# Shaping a minibinder for a DUF3800 protein

The surface this binder covers combines two beta-strand edges with the hydrophobic faces of neighboring helices, bordered by charged side chains. It belongs to a DUF3800 domain-containing protein from Eubacteriales, and the sequence shown may be a single domain of it.

Target sequence: MAFELYCHKFCGIVKQESVLDSIFESKKTKQRYLDYVYKISVKRAFEQLILNKQIIPNEIENIYFFVDEHTTATNGRYELREGIEQELKHGTHNFEYNAYYPPIFPNVRSIDMKFCNSESTLLVRAADIVANRVFYLQRNDLIKLNAINDINLIYFP

Starting binder, 67 residues: MKELFVAIGARRKGEDEPGSDDPDPAIAMFIIRDEEALRRFLAEAEERMDLSPEDAFEALLSLFSDN

Modelled complex:
Amino acid sequence: MAFELYCHKFCGIVKQESVLDSIFESKKTKQRYLDYVYKISVKRAFEQLILNKQIIPNEIENIYFFVDEHTTATNGRYELREGIEQELKHGTHNFEYNAYYPPIFPNVRSIDMKFCNSESTLLVRAADIVANRVFYLQRNDLIKLNAINDINLIYFP
Amino acid sequence: MKELFVAIGARRKGEDEPGSDDPDPAIAMFIIRDEEALRRFLAEAEERMDLSPEDAFEALLSLFSDN
């Protein structure tokens, strides 16, 4: 069984030099921006898989998230879960145009999110290893990073 | 298929990480469409992740690729 066909890998990378310095000056604004990064990375990854017909959104009933407990502060976990659930299950409104965007997964019944200790949760530990290495390559060896075909890179801003 | 499994990992920061601590934050996300593929990944991955960070990454990449 070809694991590549069933496991899709995405990395969200924040180019800090391209983000306003004021966002990274306080812990609160930095965390708010990172929550945006997490939410948008999830959205873009699913949109790409749907566009490429690798998932069929109407068939998905349950989505199980396993998130490294260090991804966000404990007091931000509710907001992260709510933001992702809004995009995937409930749809969103664009205030500026008063437009409603339907949910990405119209038949989803449940979205479960578990914050995990990476030392005891192998899947999360593997994701941590990839995140750390991609960050290192982004700073130190862009040629090598760009030669990796199996990881989809999403840059921010 | 009715279920998706999503893992989200993040660049690890130690509490004592100094100075260059104004990081380009990064996350990694795996979206897994098949429970059997997940089980096979987990069975193969544990020993590979006890390596150095660079070696662990390369070993995980080999699991991502079709053998």
């Amino acid at each position: 069984m070809a694991f590549e066909l069933y496991c899709h890998k995405f990395c969200g990378i924040v180019k800090q030099e391209s983000v306003l310095d004021s966002i990274f000056e306080s812990k609160k604004t930095k965390q708010r921006y990172l929550d945006y990064v997490y939410k948008i990375s999830v959205k873009r990854a699913f949109e790409q898989l749907i566009l490429n017909k690798q998932i069929i959104p109407n068939e998905i009933e349950n989505i199980y998230f396993f998130v490294d407990e260090h991804t966000t502060a404990t007091n931000g976990r509710y907001e992260l879960r709510e933001g992702i659930e809004q995009e995937l299950k409930h749809g969103t409104h664009n205030f500026e145009y008063n437009a409603y965007y339907p949910p990405i997964f119209p038949n989803v019944r449940s979205i479960d999110m578990k914050f995990c200790n990476s030392e005891s949760t192998l899947l999360v530990r593997a994701a941590d290893i990839v995140a750390n290495r991609v960050f290192y390559l982004q700073r130190n060896d862009l040629i090598k990073l760009n030669a990796i075909n199996d990881i989809n890179l999403i840059y921010f801003p | 298929m009715k279920e998706l499994f999503v893992a989200i990992g993040a660049r690890r920061k130690g509490e004592d990480e100094p100075g260059s601590d104004d990081p380009d934050p990064a996350i990694a996300m795996f979206i897994i469409r098949d429970e059997e593929a997940l089980r096979r990944f987990l069975a193969e991955a544990e020993e590979r992740m006890d390596l150095s960070p660079e070696d662990a990454f390369e070993a995980l990449l080999s699991l991502f690729s079709d053998n």

The binder lays one strand along each edge and rests two helices against the target. All structures and outcomes here are computed, with the effect of each mutation inferred from a predicted interface rather than measured. Each step mutates the working design, meaning the best binder so far, and only predicted gains are carried forward.

## What happens with serine in place of Leu4, isoleucine in place of Val6 and Ala7, and methionine in place of Arg33?

The result is a predicted loss. On the binder's first strand, Leu4 nestles among the target's Phe46, Ile55, Ile60, Ile63 and Phe105, whereas serine keeps only the backbone hydrogen bonds. Both isoleucines add hydrophobic contacts. On the second strand, Met33 gives up arginine's hydrogen bonds to the target's Tyr6, His8 and Gln54. Emptying the pocket at position 4 is a plausible cause, though no mutation is tested alone.

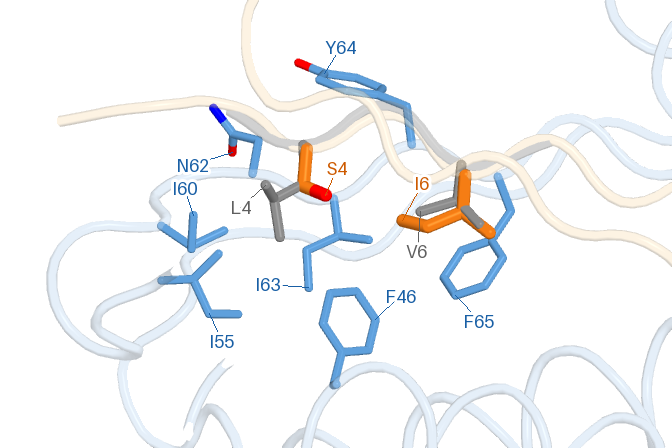
Serine in place of Leu4 and isoleucine in place of Val6, with old side chains gray, new ones orange and target residues such as Phe46, Ile63 and Phe65 blue. Here and below, any dashes link polar atoms that lie close in one sampled model; the description keeps to bonds found in a majority of the models.

## What does glutamate in place of Leu51 do?

It brings a predicted gain and enters the working design. Neither residue at this binder loop position touches the target consistently, so direct contacts do not explain the result. Elsewhere, the binder's Phe5 and Leu42 pick up the target's Phe66 and Ala126, while its Arg33 loses touch with His8.

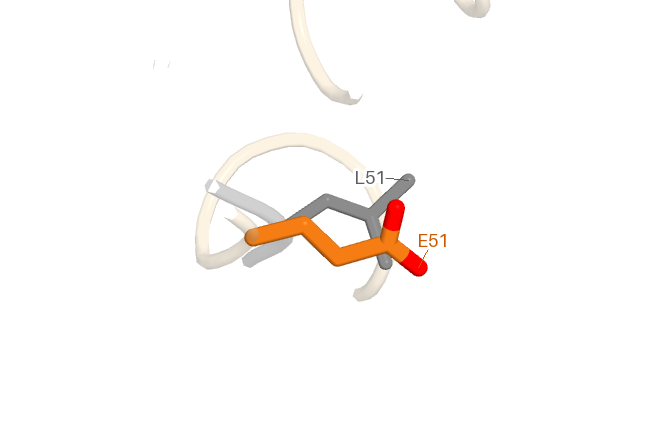
Glutamate in place of Leu51, with no target residue near enough to draw.

## How does asparagine in place of Phe30 fare?

A large predicted loss follows. From the binder's second strand, Phe30 reaches the target's Cys7, Lys9, Ala126, Ala127 and Val130, bridging a strand and a helix. Asparagine retains only Cys7, and is probably too small and polar for this largely nonpolar site.

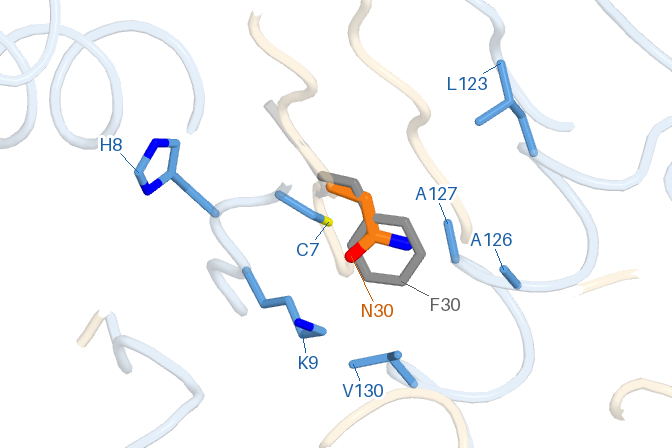
Asparagine in place of Phe30, near the target's Cys7, Ala126 and Val130.

## What about tyrosine in place of Phe30?

This too is a large predicted loss. The binder's new ring touches the same five target residues, so lost packing at this position is not the explanation. The added hydroxyl may crowd the site or become buried without a hydrogen-bond partner.

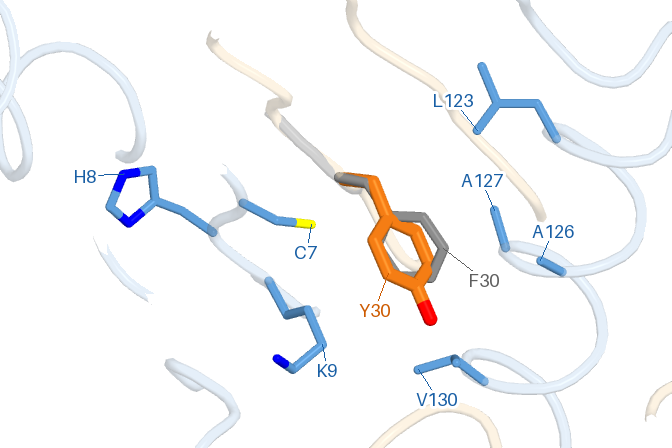
Tyrosine in place of Phe30, beside the target's Lys9, Ala127 and Val130.

## And leucine in place of Phe30?

Leucine gives a predicted loss, milder than the previous two, so the binder keeps Phe30. It holds the target's Lys9, Ala126 and Ala127 but lets go of Cys7 and Val130. Staying nonpolar seems to limit the cost of a smaller side chain.

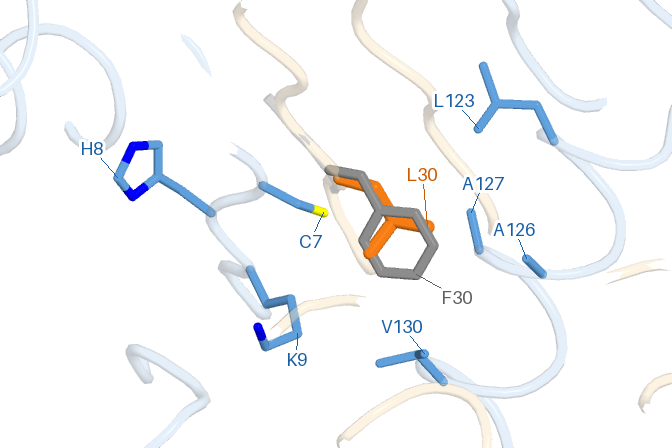
Leucine in place of Phe30, facing the target's Lys9, Ala126 and Ala127.

## What comes of tyrosine in place of Ile8?

The design takes a predicted loss. On the binder's first strand, Ile8 lies against the target's Phe65 and Val67. Tyrosine leaves Phe65, reaches Tyr38 and Val42, and hydrogen-bonds to the backbone of Tyr38. The strand pairing survives, which suggests that the compact, branched side chain simply fits better.

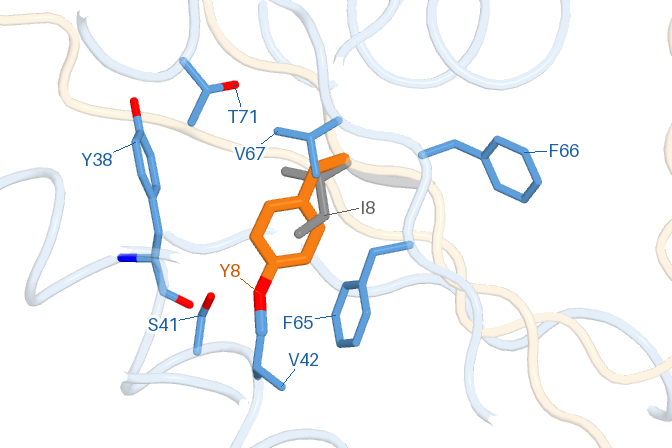
Tyrosine in place of Ile8, among the target's Tyr38, Val42, Phe65 and Val67.

## What is the effect of tyrosine in place of Asp34?

The effect is a predicted loss. In the loop after the binder's second strand, Asp34 touches the target's Phe3, while tyrosine leans on Tyr6 instead. This exchange offers no clear explanation.

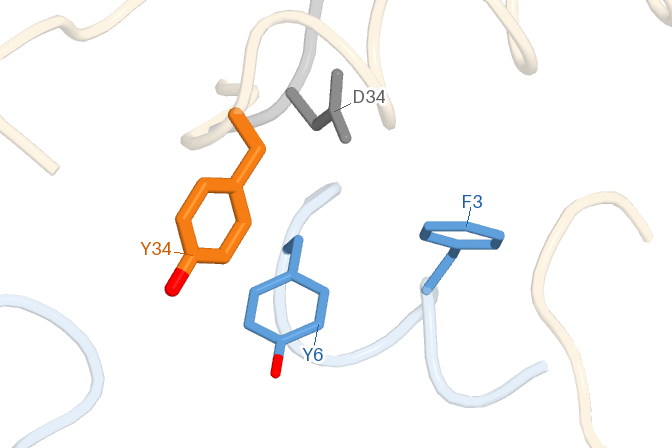
Tyrosine in place of Asp34, near the target's Phe3 and Tyr6.

## How do proline in place of Ile27 and threonine in place of Arg33 perform?

Together they produce a predicted loss. On the binder's second strand, Pro27 keeps its contact with the target's Tyr38 and adds packing against Gly12 and Val37. Thr33 hydrogen-bonds to the backbone of Tyr6, where arginine reaches that of Gln54. The binder's Pro25 also loses its backbone bond to the target's Val14. Proline lacks an amide hydrogen and may disturb the strand, but either mutation could be responsible.

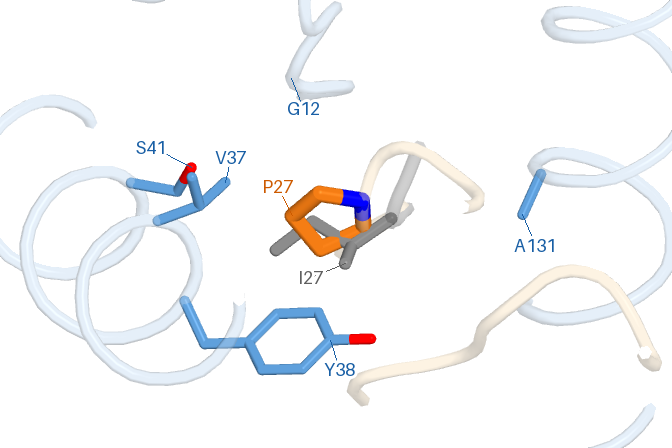
Proline in place of Ile27, by the target's Gly12, Val37 and Tyr38.

## What follows from arginine in place of Asp34 and phenylalanine in place of Leu60?

The pair amounts to a predicted loss. The binder's loop residue 34 loses the target's Phe3 and finds no lasting partner. On the second helix, Phe60 keeps leucine's contacts with the target's Ala126 and Ile129 and adds Val130. The salt bridge from the binder's Asp50 to the target's Arg125 disappears, perhaps because the larger ring shifts the helices.

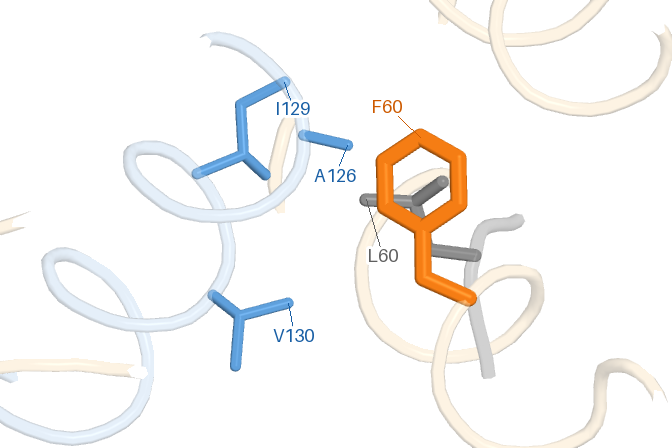
Phenylalanine in place of Leu60, against the target's Ala126, Ile129 and Val130.

## What happens with lysine in place of Arg33 and glutamate in place of Met49?

The predicted loss is large. The binder's Lys33 adds contacts with the target's Leu5, Tyr6, His8 and Ile55. On the first helix, Met49 covers the target's Arg125, Ala126 and Ile129, whereas glutamate touches Leu122 and forms a salt bridge with Arg125. That charge pair may be poor compensation for uncovering a nonpolar patch, although the two mutations cannot be separated.

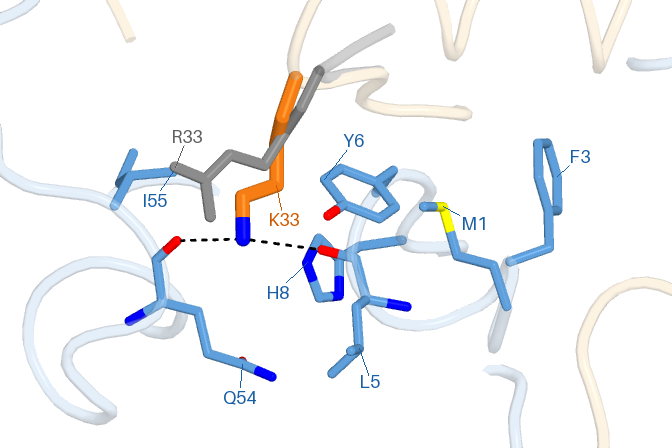
Lysine in place of Arg33, near the target's Tyr6, His8 and Gln54.

## What about valine in place of Lys2, aspartate in place of Glu3 and Gly19, and leucine in place of Pro25?

These four yield a predicted gain, and all join the working design. At the binder's N-terminus, Val2 makes backbone bonds with the target's Glu59 and Glu61, where lysine pairs with Glu61 and Asn62. Asp3 adds hydrogen bonds to Asn62 despite sitting near the like charge of Glu61. In a binder loop, Asp19 only grazes the target's Gln16.

On the second strand, Leu25 stays paired with the target's Val14 and trades Phe135 for Leu34 and Tyr38. Leucine plausibly suits this hydrophobic patch, but the credit belongs to the group.

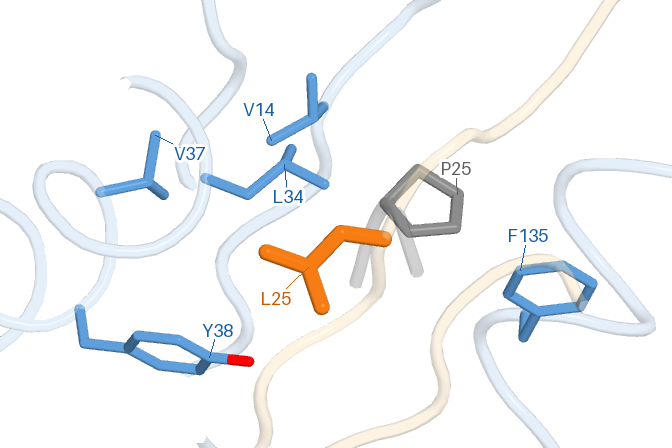
Leucine in place of Pro25, among the target's Val14, Leu34, Tyr38 and Phe135.

## What does phenylalanine in place of Leu63 do?

It leads to a predicted loss. In the binder's tail, the backbone of Leu63 hydrogen-bonds to the target's Lys9, while phenylalanine makes no persistent contact. The ring may pull the tail out of position.

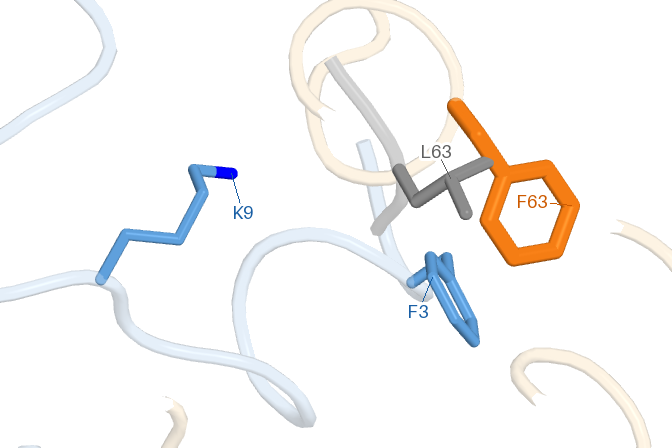
Phenylalanine in place of Leu63, near the target's Phe3 and Lys9.

## How does arginine in place of Phe5 fare?

The swap registers as a predicted loss. Both side chains extend from the binder's first strand onto the target's Tyr64 and Phe66. A ring probably complements these aromatic neighbors better than a flexible, charged chain does.

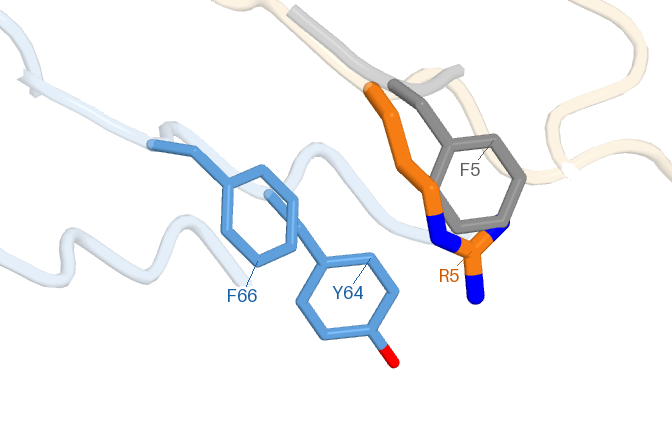
Arginine in place of Phe5, over the target's Tyr64 and Phe66.

## What comes of tyrosine in place of Leu25 and serine in place of Asp50?

A predicted loss results. The binder's Tyr25 preserves leucine's contacts with the target's Val14, Leu34 and Tyr38 and adds a hydrogen bond to Tyr38. On the first helix, Ser50 forfeits the salt bridge to the target's Arg125. That missing charge pair is a possible cause, though it is not tested alone.

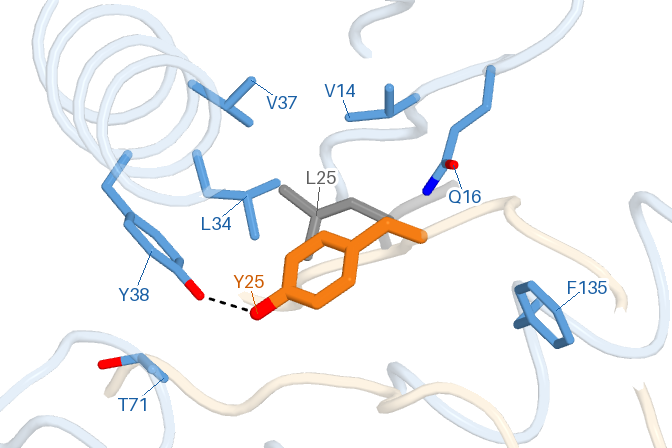
Tyrosine in place of Leu25, beside the target's Val14, Leu34 and Tyr38.

## How do serine in place of Ala28 and leucine in place of Phe30 perform?

They deliver a predicted gain, and both stay in the working design. On the binder's second strand, Ser28 keeps alanine's contacts with the target's Val130 and Ala131 and adds a hydrogen bond to the backbone of Ala127. Leu30 releases Val130 but this time retains Cys7. Because leucine alone gives a predicted loss in an earlier design, its value appears to depend on context, perhaps on the serine beside it.

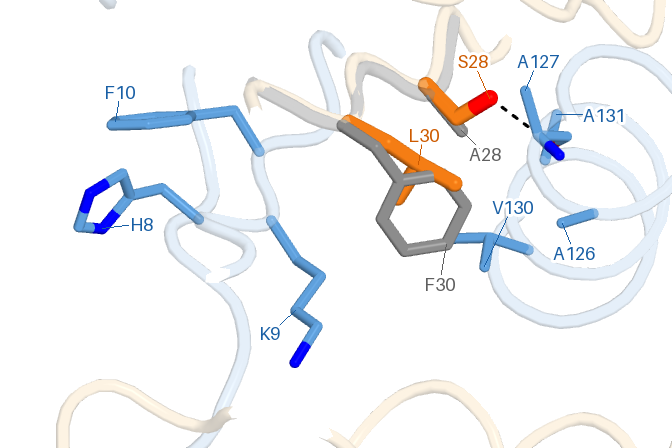
Leucine in place of Phe30 and serine in place of Ala28, by the target's Lys9, Ala127 and Val130.

## What is the effect of tryptophan in place of Phe57?

It causes a large predicted loss. From the binder's second helix, Phe57 fits among the target's Val130, Arg133, Val134, Leu137 and Ile148. Tryptophan gains Ile129 but loses Val134 and Leu137, suggesting that the double ring cannot settle into the same pocket.

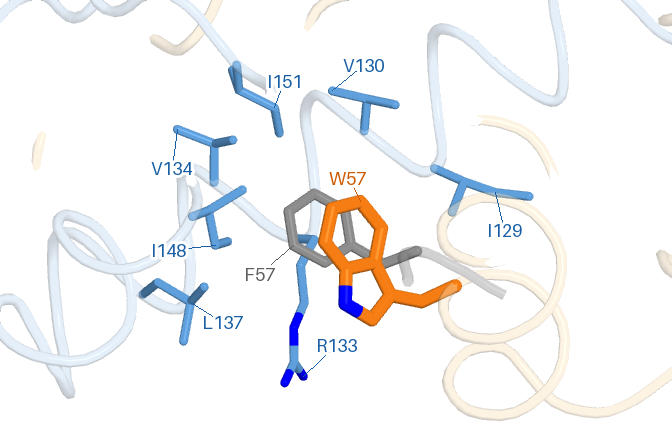
Tryptophan in place of Phe57, near the target's Ile129, Val134, Leu137 and Ile148.

## What follows from phenylalanine in place of Val6 and Ile27, tryptophan in place of Ser28, and glutamine in place of Pro53?

The set incurs a large predicted loss. The binder's Phe6 adds the target's Val42, and Phe27 spreads onto Val37, Ser41 and Phe156. Trp28 reaches Lys9 and Cys11 but sacrifices serine's hydrogen bond to Ala127. Position 53, on the second helix, skims the target either way. Three new aromatic side chains may overfill the space around the strands, though none can be singled out.

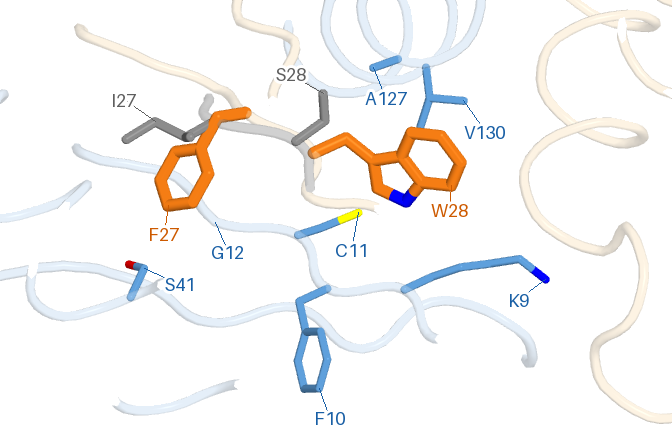
Phenylalanine in place of Ile27 and tryptophan in place of Ser28, near the target's Cys11, Ser41 and Ala127.

## What happens with tyrosine in place of Val2 and glycine in place of Phe57?

The outcome is a large predicted loss. The binder's Tyr2 keeps its backbone bonds and adds packing against the target's Glu59 and Ile60. Gly57 vacates phenylalanine's pocket, merely brushing the target's Ile129 and Arg133, and glycine also tends to destabilize helices. Position 57 is the likelier cause, given its sensitivity to tryptophan, but this step does not isolate it.

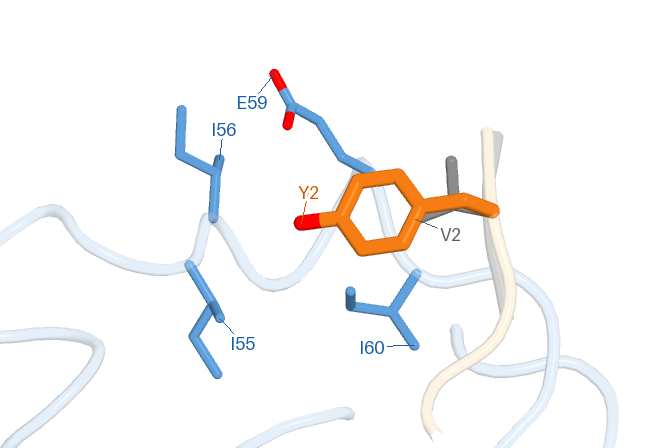
Tyrosine in place of Val2, beside the target's Glu59 and Ile60.

## What does tyrosine in place of Leu30 do?

It brings a large predicted loss, so the binder keeps Leu30. Tyrosine trades the target's Ala126 for Val130 while holding Cys7, Lys9 and Ala127. Both tyrosine steps at this position and the asparagine step point to a site that tolerates polar groups poorly.

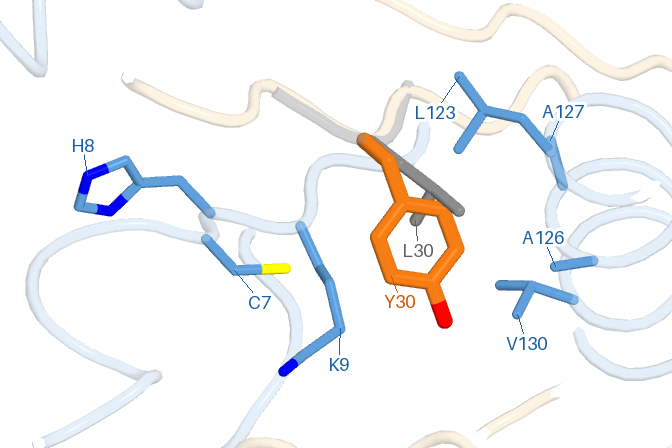
Tyrosine in place of Leu30, among the target's Cys7, Lys9, Ala126 and Val130.

## What does this target want from a binder?

The best design overall carries Val2, Asp3, Asp19, Leu25, Ser28, Leu30 and Glu51. It shows a large predicted gain over the start, and its interface is modelled with confidence.

Final binder: MVDLFVAIGARRKGEDEPDSDDPDLAISMLIIRDEEALRRFLAEAEERMDESPEDAFEALLSLFSDN

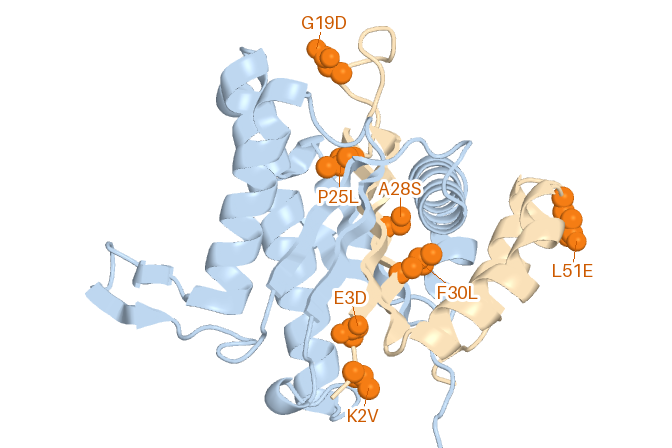
The final complex, with the target pale blue, the binder pale orange and side chains that differ from the start as orange spheres.

The predictions favor two binder strands paired with the target's edges, one along Asn62 to Asp68 and the other along His8 to Val14. On the first, they favor an aromatic ring at position 5 and a compact aliphatic residue at 8, with Leu4 filling the pocket by the target's Phe46. On the second, position 30 needs a nonpolar side chain, either phenylalanine or, in the design containing Ser28, leucine. Leu25 and Ser28 both arrive in favorable combinations, so their individual value is less certain.

On the binder's helices, the predictions favor phenylalanine at 57, in the pocket by the target's Val134 and Leu137. With evidence only from combined mutations, they also support keeping Met49 over the target's Ala126 and Ile129, and Asp50 opposite Arg125. They weigh against polar groups at binder position 30, tryptophan or glycine at 57, and added bulk at 8 or 63. Across these models, a side chain that matches its site in size and polarity tends to count for more than one that simply touches more of the target.